Q: A phenylalanine on a target helix sits ringed by binder side chains. What are the two proteins?

A: The target is a Roadblock/LAMTOR2 domain-containing protein from Pleurocapsa sp. SU_196_0, and its partner is a 67-residue minibinder. All structures and binding effects here are computed, not measured.

Q: I'll take these as the starting sequences.

Target: MNADIISHAIYDIRQSISEAMITSNLTGPEGVVLVSYNANAAIGFAATLTDFVKDTLKASGFAALGRLQMARFSNNALGVTFVKGDYAWFMLLDLNKVSLGMVTTYVTPRATRALDAAIECVALEVLL

Binder: DEYDLEGPIVFLAPAESPEEQARLSREFFEFQAGYLERFLAGDEPVSALKRYVGRRYLELVREALAQ

Co-folded model of the target and the binder:
């Protein structure tokens, strides 16, 4: 895993959506946090949900190919969880500041490619 | 914590067609419901927060399956 690829992807996504990214965490095996942005904004509930998404995807066998789950939260926020293998990348996005269309057409495809590249340890620019 | 689950939830997986995506999504939600049901019925000590989140998550998974 090359976690710097995820750090760069967070930076790039934030250049487009700015404060709409409330928080983001990349967790690896045993729940070890590898990358975080604004970690204090949504601790507890979001981390627990991310663990459930990760655990169910791993137990089902779906995690090997990469999977995405979205869930609506209170205060017009959207939680997006990307899981592949033993890694989970969670983002909480403020839908008052970014449209769902921007999330689905820009954020999620870019995040999916970045997670794939980070796990396979390839340069992100090859995938852009 | 200011953010709580409200739903709905959507599961997306690589798929060759919208029909395959819908089938994979249903299969995964069915698995999730079973997993969460066993978790909530289990005897293992877990935090109150984890139990609450698991119950809320199961409710949303069941709503997704009811469609």
């Amino acid at each position: 895993m090359n976690a710097d690829i995820i750090s760069h992807a967070i930076y790039d996504i934030r250049q487009s959506i700015s404060e709409a990214m409330i928080t983001s965490n990349l967790t690896g095996p045993e729940g070890v946090v590898l990358v975080s942005y604004n970690a204090n904004a949504a601790i507890g509930f979001a981390a627990t949900l991310t663990d459930f998404v990760k655990d169910t995807l791993k137990a089902s066998g779906f995690a090997a190919l990469g999977r995405l789950q979205m869930a609506r939260f209170s205060n017009n926020a959207l939680g997006v969880t990307f899981v592949k293998g033993d890694y989970a990348w969670f983002m909480l996005l403020d839908l008052n500041k970014v449209s769902l269309g921007m999330v689905t057409t820009y954020v999620t495809p870019r995040a999916t490619r970045a997670l794939d590249a980070a796990i396979e340890c390839v340069a992100l620019e090859v995938l852009l | 914590d200011e953010y709580d689950l409200e739903g709905p939830i959507v599961f997306l997986a690589p798929a060759e067609s919208p029909e395959e995506q819908a089938r994979l999504s249903r299969e995964f939600f069915e698995f999730q419901a079973g997993y969460l049901e066993r978790f909530l019925a289990g005897d293992e000590p877990v935090s109150a927060l984890k139990r609450y989140v698991g119950r809320r998550y199961l409710e949303l998974v069941r709503e997704a399956l009811a469609q």

How do they meet?

A: That phenylalanine is the target's Phe52. The binder's two helices cover the helix carrying it, while a binder strand pairs with the target's strand around Met70 and Arg72. Each step swaps binder residues in the reference, the best design so far.

Q: What do F11Q and L36E do?

A: They bring a large predicted loss, and the binder finds no reliable placement. Its Phe11 lies against the target's Leu57 and Arg67, and its Leu36 against the target's Phe52. Polar replacements probably suit these greasy contacts poorly, though either swap could be responsible.

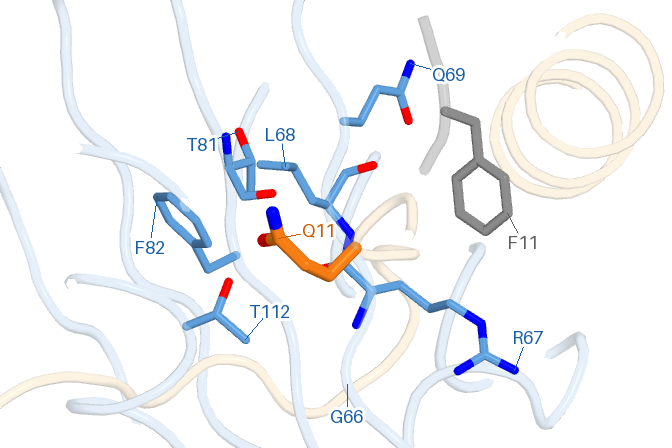
F11Q, overlaid on the earlier design's pose near the target's Arg67 and Leu68, with the old side chain gray, the new orange and target residues blue. The close-ups each come from a single predicted structure, whose polar contacts are dashed; some don't hold up in repeat predictions, and the text doesn't count them.

Q: And P8E with F28I?

A: The predicted effect is positive, and this becomes the reference. Where proline rested against the target's Arg72, Glu8 forms a salt bridge. Ile28 keeps phenylalanine's contact with the target's Phe62 but here misses Thr56 and Leu57. The charge pairing is a plausible cause, though it is not tested alone.

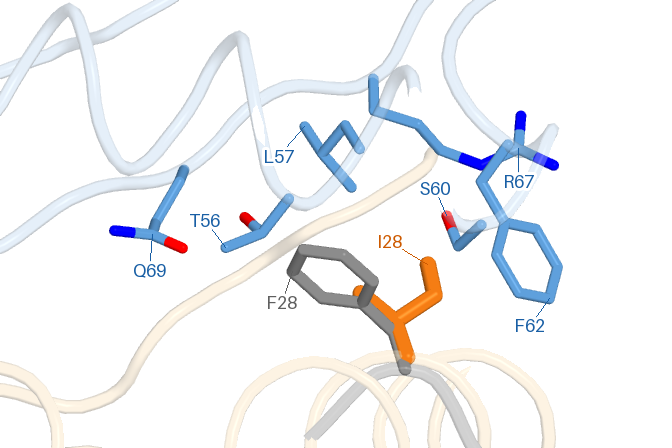
F28I beside the target's Thr56, Leu57 and Phe62.

Q: What about G54A and Y57F?

A: Predicted affinity is higher, so both carry forward. Ala54 packs against the target's Phe52, which glycine only grazes. The binder's Phe57 gives up tyrosine's hydrogen bond to the target's Gln69 but still meets Leu49, Phe52, Val53 and Gln69. The added methyl may improve packing, and this largely nonpolar pocket may prefer a ring without a hydroxyl.

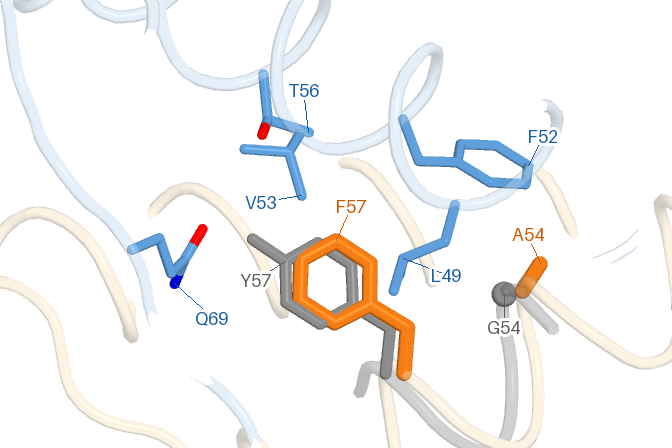
Y57F and G54A among the target's Leu49, Phe52, Val53 and Gln69.

Q: How do F11W and L12Y fare?

A: The variant scores below the reference. Trp11 extends phenylalanine's reach to the target's Val53, Leu68 and Gln69, and Tyr12 preserves leucine's contacts with the target's Leu68. However, the binder's Leu24 and Glu27 leave the target's Phe62. The extra bulk may displace the neighbouring binder helix.

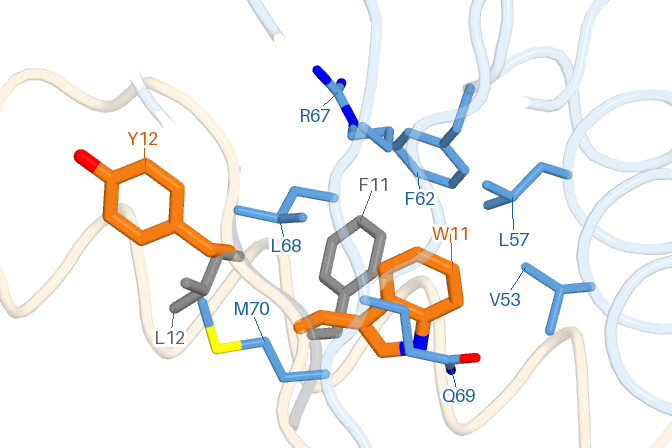
F11W and L12Y near the target's Leu57, Arg67 and Leu68.

Q: Suppose the swaps are L5P, I9L and L36I?

A: That design is predicted to bind worse. Pro5 loses leucine's contact with the target's Leu49, and Leu9 loses isoleucine's with the target's Ala71, while Ile36 still meets the target's Phe52. A backbone hydrogen bond from the binder's Glu8 to the target's Arg72 also goes, suggesting looser strand pairing.

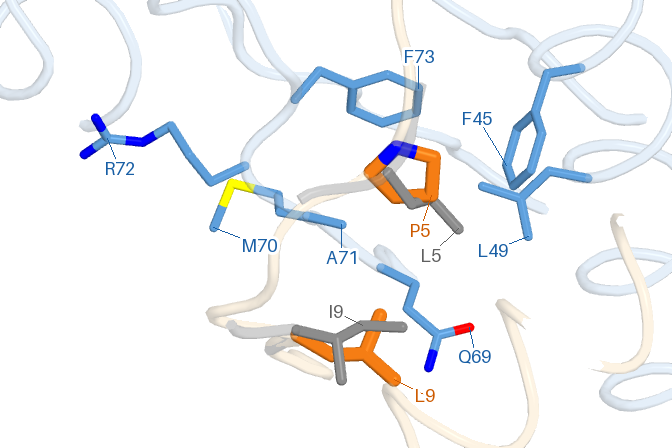
L5P and I9L near the target's Phe45, Leu49, Ala71 and Phe73.

Q: What comes of E6R, E27A and F57I?

A: Predicted affinity is much lower. Arg6 retains its backbone bond to the target's Arg72 but leaves Phe73, and Ala27 loses glutamate's contact with the target's Phe62. Ile57 reaches the target's Leu49 and Phe52 but no longer Val53 or Gln69. An underfilled pocket could contribute, as could placing one arginine near another.

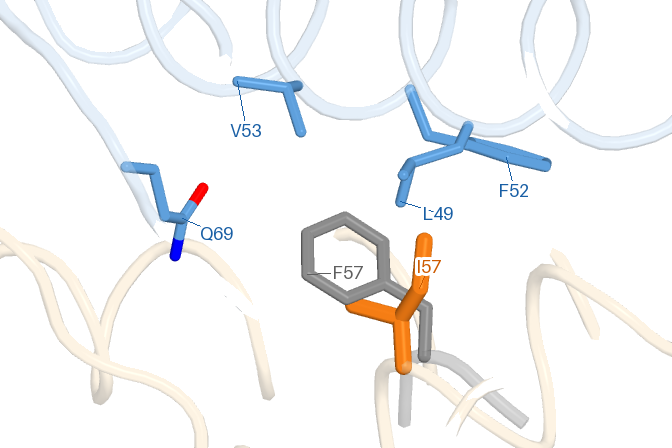
F57I facing the target's Leu49, Phe52, Val53 and Gln69.

Q: And D4Y with Q32W?

A: The predicted effect is strongly negative. Tyr4 keeps aspartate's contacts with the target's Phe45 and Ser74. Trp32 still hydrogen-bonds to the target's Thr56 and adds packing on Leu57, but loses glutamine's bond to Gln69. The binder's Leu24 and Glu27 also leave the target's Phe62, so crowding is possible.

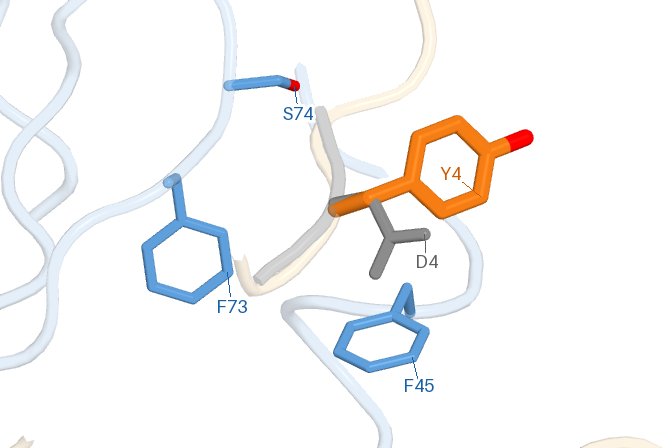
D4Y beside the target's Phe45, Phe73 and Ser74.

Q: What if those positions get D4K and Q32L?

A: This scores far below the reference, with no dependable bound arrangement to inspect. Leucine cannot make the side-chain hydrogen bonds that the binder's Gln32 offers the target's Thr56 and Gln69, and Lys4 reverses a charge. Either might matter.

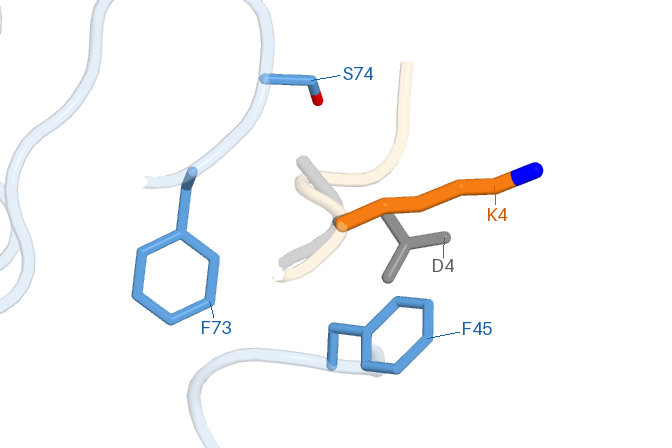
D4K with the target's Phe45, Phe73 and Ser74.

Q: How about L5M, I9F and P14E?

A: Together they give a predicted loss. Met5 loses leucine's contact with the target's Phe45, and Phe9 keeps the target's Ala71 but loses Gln69. Glu14 meets the target's Leu68, whereas proline brushes Arg67. The backbone bond between the binder's Gly7 and the target's Arg72 disappears, perhaps because larger side chains disturb the strand.

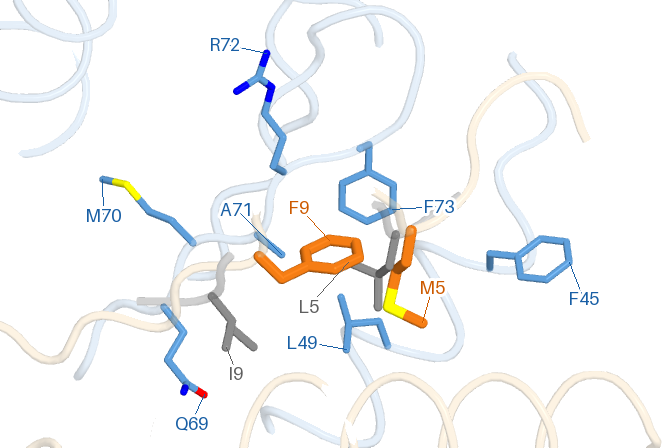
L5M and I9F near the target's Phe45, Leu49, Ala71 and Phe73.

Q: What happens with D4S and G7Q?

A: The binder is predicted to bind worse. Ser4 loses aspartate's packing on the target's Phe45 and part of its bonding to Ser74. Gln7 leans on the target's Arg72 instead of bonding to its backbone as glycine does, and the binder's Glu8 loses its backbone bond there too. Side-chain contact seems a poor substitute for strand pairing.

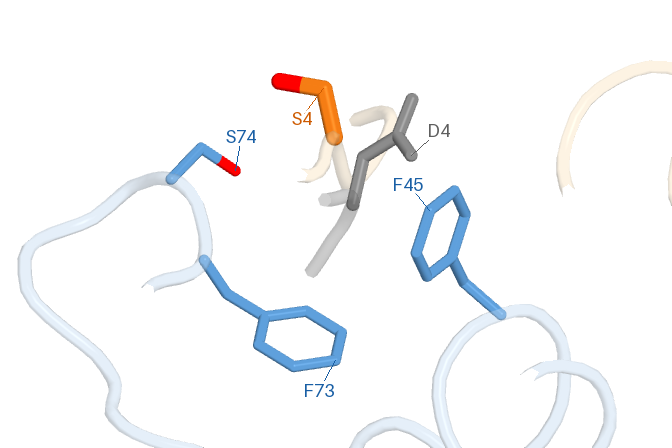
D4S next to the target's Phe45 and Ser74.

Q: And I28P with F57L?

A: There is a large predicted loss. In the reference, Ile28 touches the target's Leu57 and Phe62; proline keeps only Phe62 and may distort the binder's helix. Leucine at binder position 57 reaches just the target's Leu49, abandoning the ring's contacts with Phe52, Val53 and Gln69.

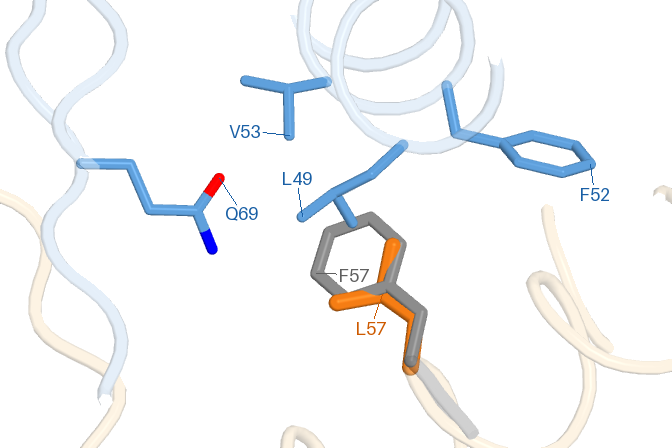
F57L with the target's Leu49, Phe52, Val53 and Gln69.

Q: What do K50Y and Y52F give?

A: Predicted affinity is lower. Tyr50 keeps lysine's packing on the target's Thr48 and Phe52 and adds a hydrogen bond to Asp51. The binder's new Phe52 lies on the target's Phe45, as tyrosine does. These contacts do not explain the drop.

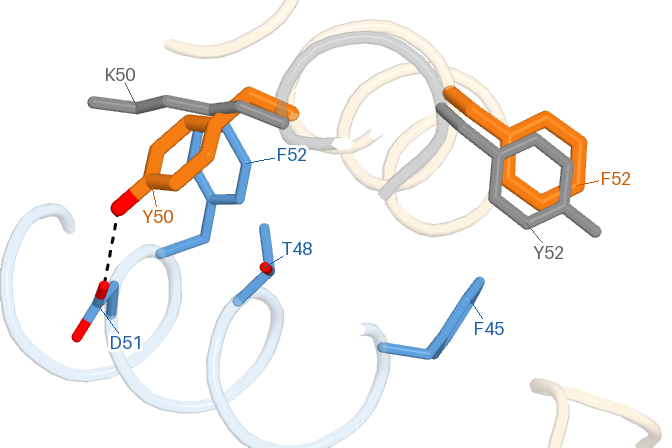
K50Y and Y52F along the target's Phe45, Thr48, Asp51 and Phe52.

Q: What about I9V, L12M and L49R?

A: This scores above the reference and replaces it. Val9 keeps the target's Ala71 but releases Gln69. Met12 preserves leucine's backbone bond and packing with the target's Leu68, and Arg49 likewise stays against the target's Gly44 and Phe45. The binder's Tyr3 gains the target's Phe73, while other packing is lost. Valine suits strands, but the contacts single out no cause.

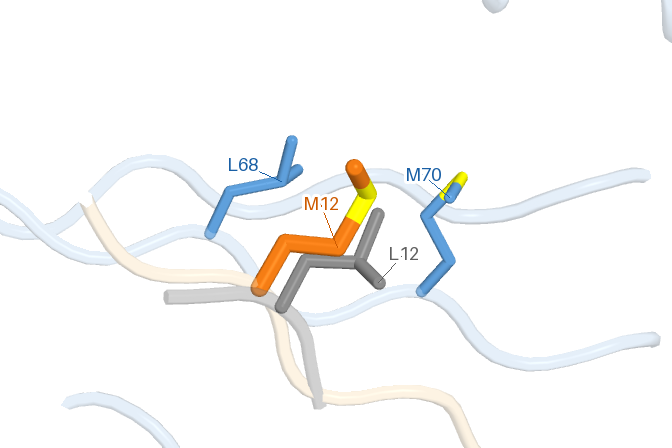
L12M beside the target's Leu68 and Met70.

Q: How do V9I, A13I and F57Y compare?

A: They are predicted to bind much worse. Ile9 trades the target's Ala71 for Gln69, and Ile13 touches the target's Arg67 as alanine does. Tyr57 regains its hydrogen bond to the target's Gln69, while the binder's Gln32 loses its own. The hydroxyl may merely compete for that partner, though the other swaps cloud the inference.

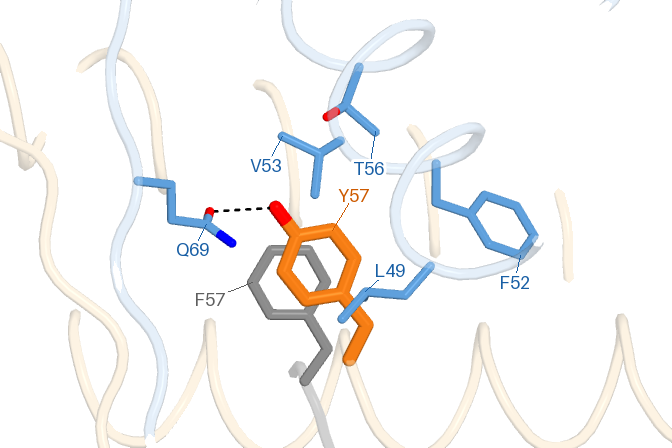
F57Y among the target's Phe52, Val53, Thr56 and Gln69.

Q: And E27K with F57L?

A: The predicted effect is sharply negative. The binder's Glu27 only skims the target's Phe62, and lysine finds no lasting contact. Leucine at binder position 57 again holds only the target's Leu49. Losing the ring seems the likelier cause, although the charge reversal could contribute.

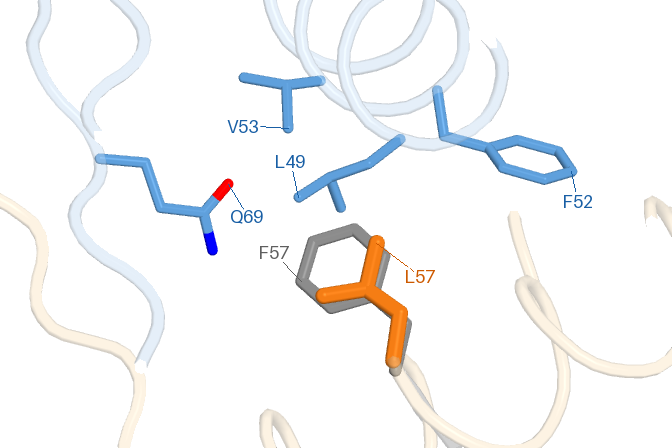
F57L near the target's Leu49, Phe52, Val53 and Gln69.

Q: What of M12F, A13D and F57L?

A: Predicted affinity falls far below the reference's. Phe12 adds the target's Met70 to methionine's contact with Leu68, and Asp13 turns alanine's packing on the target's Arg67 into a salt bridge. Yet leucine at binder position 57 again reaches only the target's Leu49. The added contacts apparently cannot make up for that.

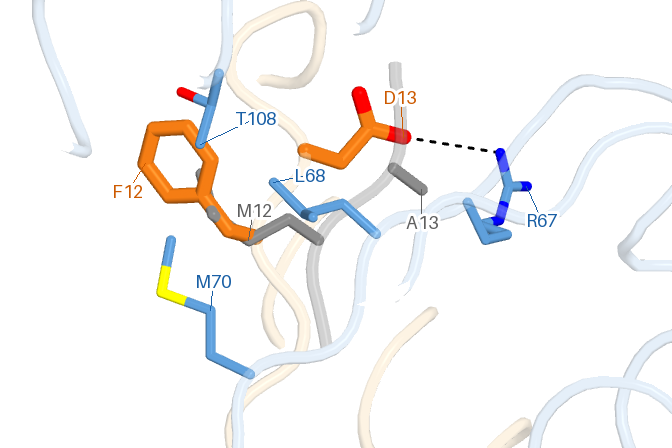
M12F and A13D by the target's Arg67, Leu68 and Met70.

Q: And E2R, E27A and Y52L?

A: These produce a large predicted loss. Binder positions 2 and 27 are marginal contacts before and after, and Leu52 still meets the target's Phe45. The binder's Arg49 leaves that ring, however, and its Ile28 leaves the target's Leu57. Leucine may cover the target's Phe45 less well than tyrosine, but the contacts explain little of so large a drop.

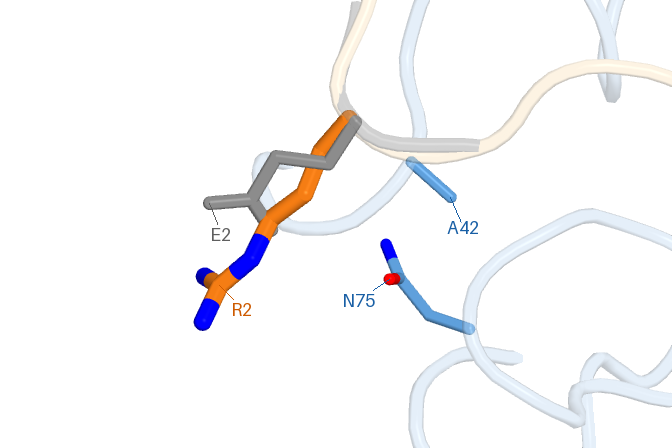
E2R near the target's Ala42 and Asn75.

Q: Which design is best overall?

A: The one carrying P8E, I9V, L12M, F28I, L49R, G54A and Y57F. It is predicted to bind far better than the start, with a confidently modelled interface.

Final binder: DEYDLEGEVVFMAPAESPEEQARLSREIFEFQAGYLERFLAGDEPVSARKRYVARRFLELVREALAQ

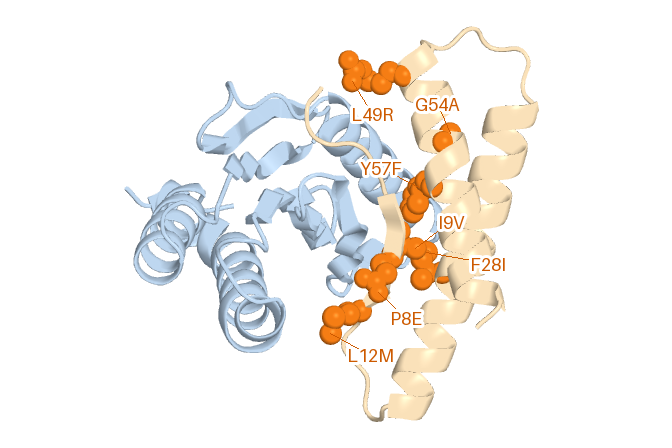
The whole final complex, with the target pale blue, the binder pale orange and side chains that differ from the start as orange spheres.

Q: So what does this target want from a binder?

A: The predictions favor a strand whose backbone pairs with the target's Leu68, Met70, Arg72 and Ser74. Along it, the preferred binder has Asp4, Gly7, an acidic Glu8 facing the target's Arg72, a compact Val9 and an aromatic Phe11. Its Tyr3 and Leu5 cover the target's Phe73.

Over the target's helix, they favor nonpolar packing around Phe52 from the binder's Leu36, Phe39, Val53, Ala54 and especially Phe57, since every variant replacing that phenylalanine scores far lower. The binder's Tyr52 covers the target's Phe45, its Ile28 meets Phe62, and its polar Gln32 bonds to the target's Thr56 and Gln69.

They disfavor shrinking binder position 57, putting polar groups on greasy contacts, and adding bulk or proline where it may disturb the strand or helices. Because the swaps come in groups, each single-position preference remains an inference.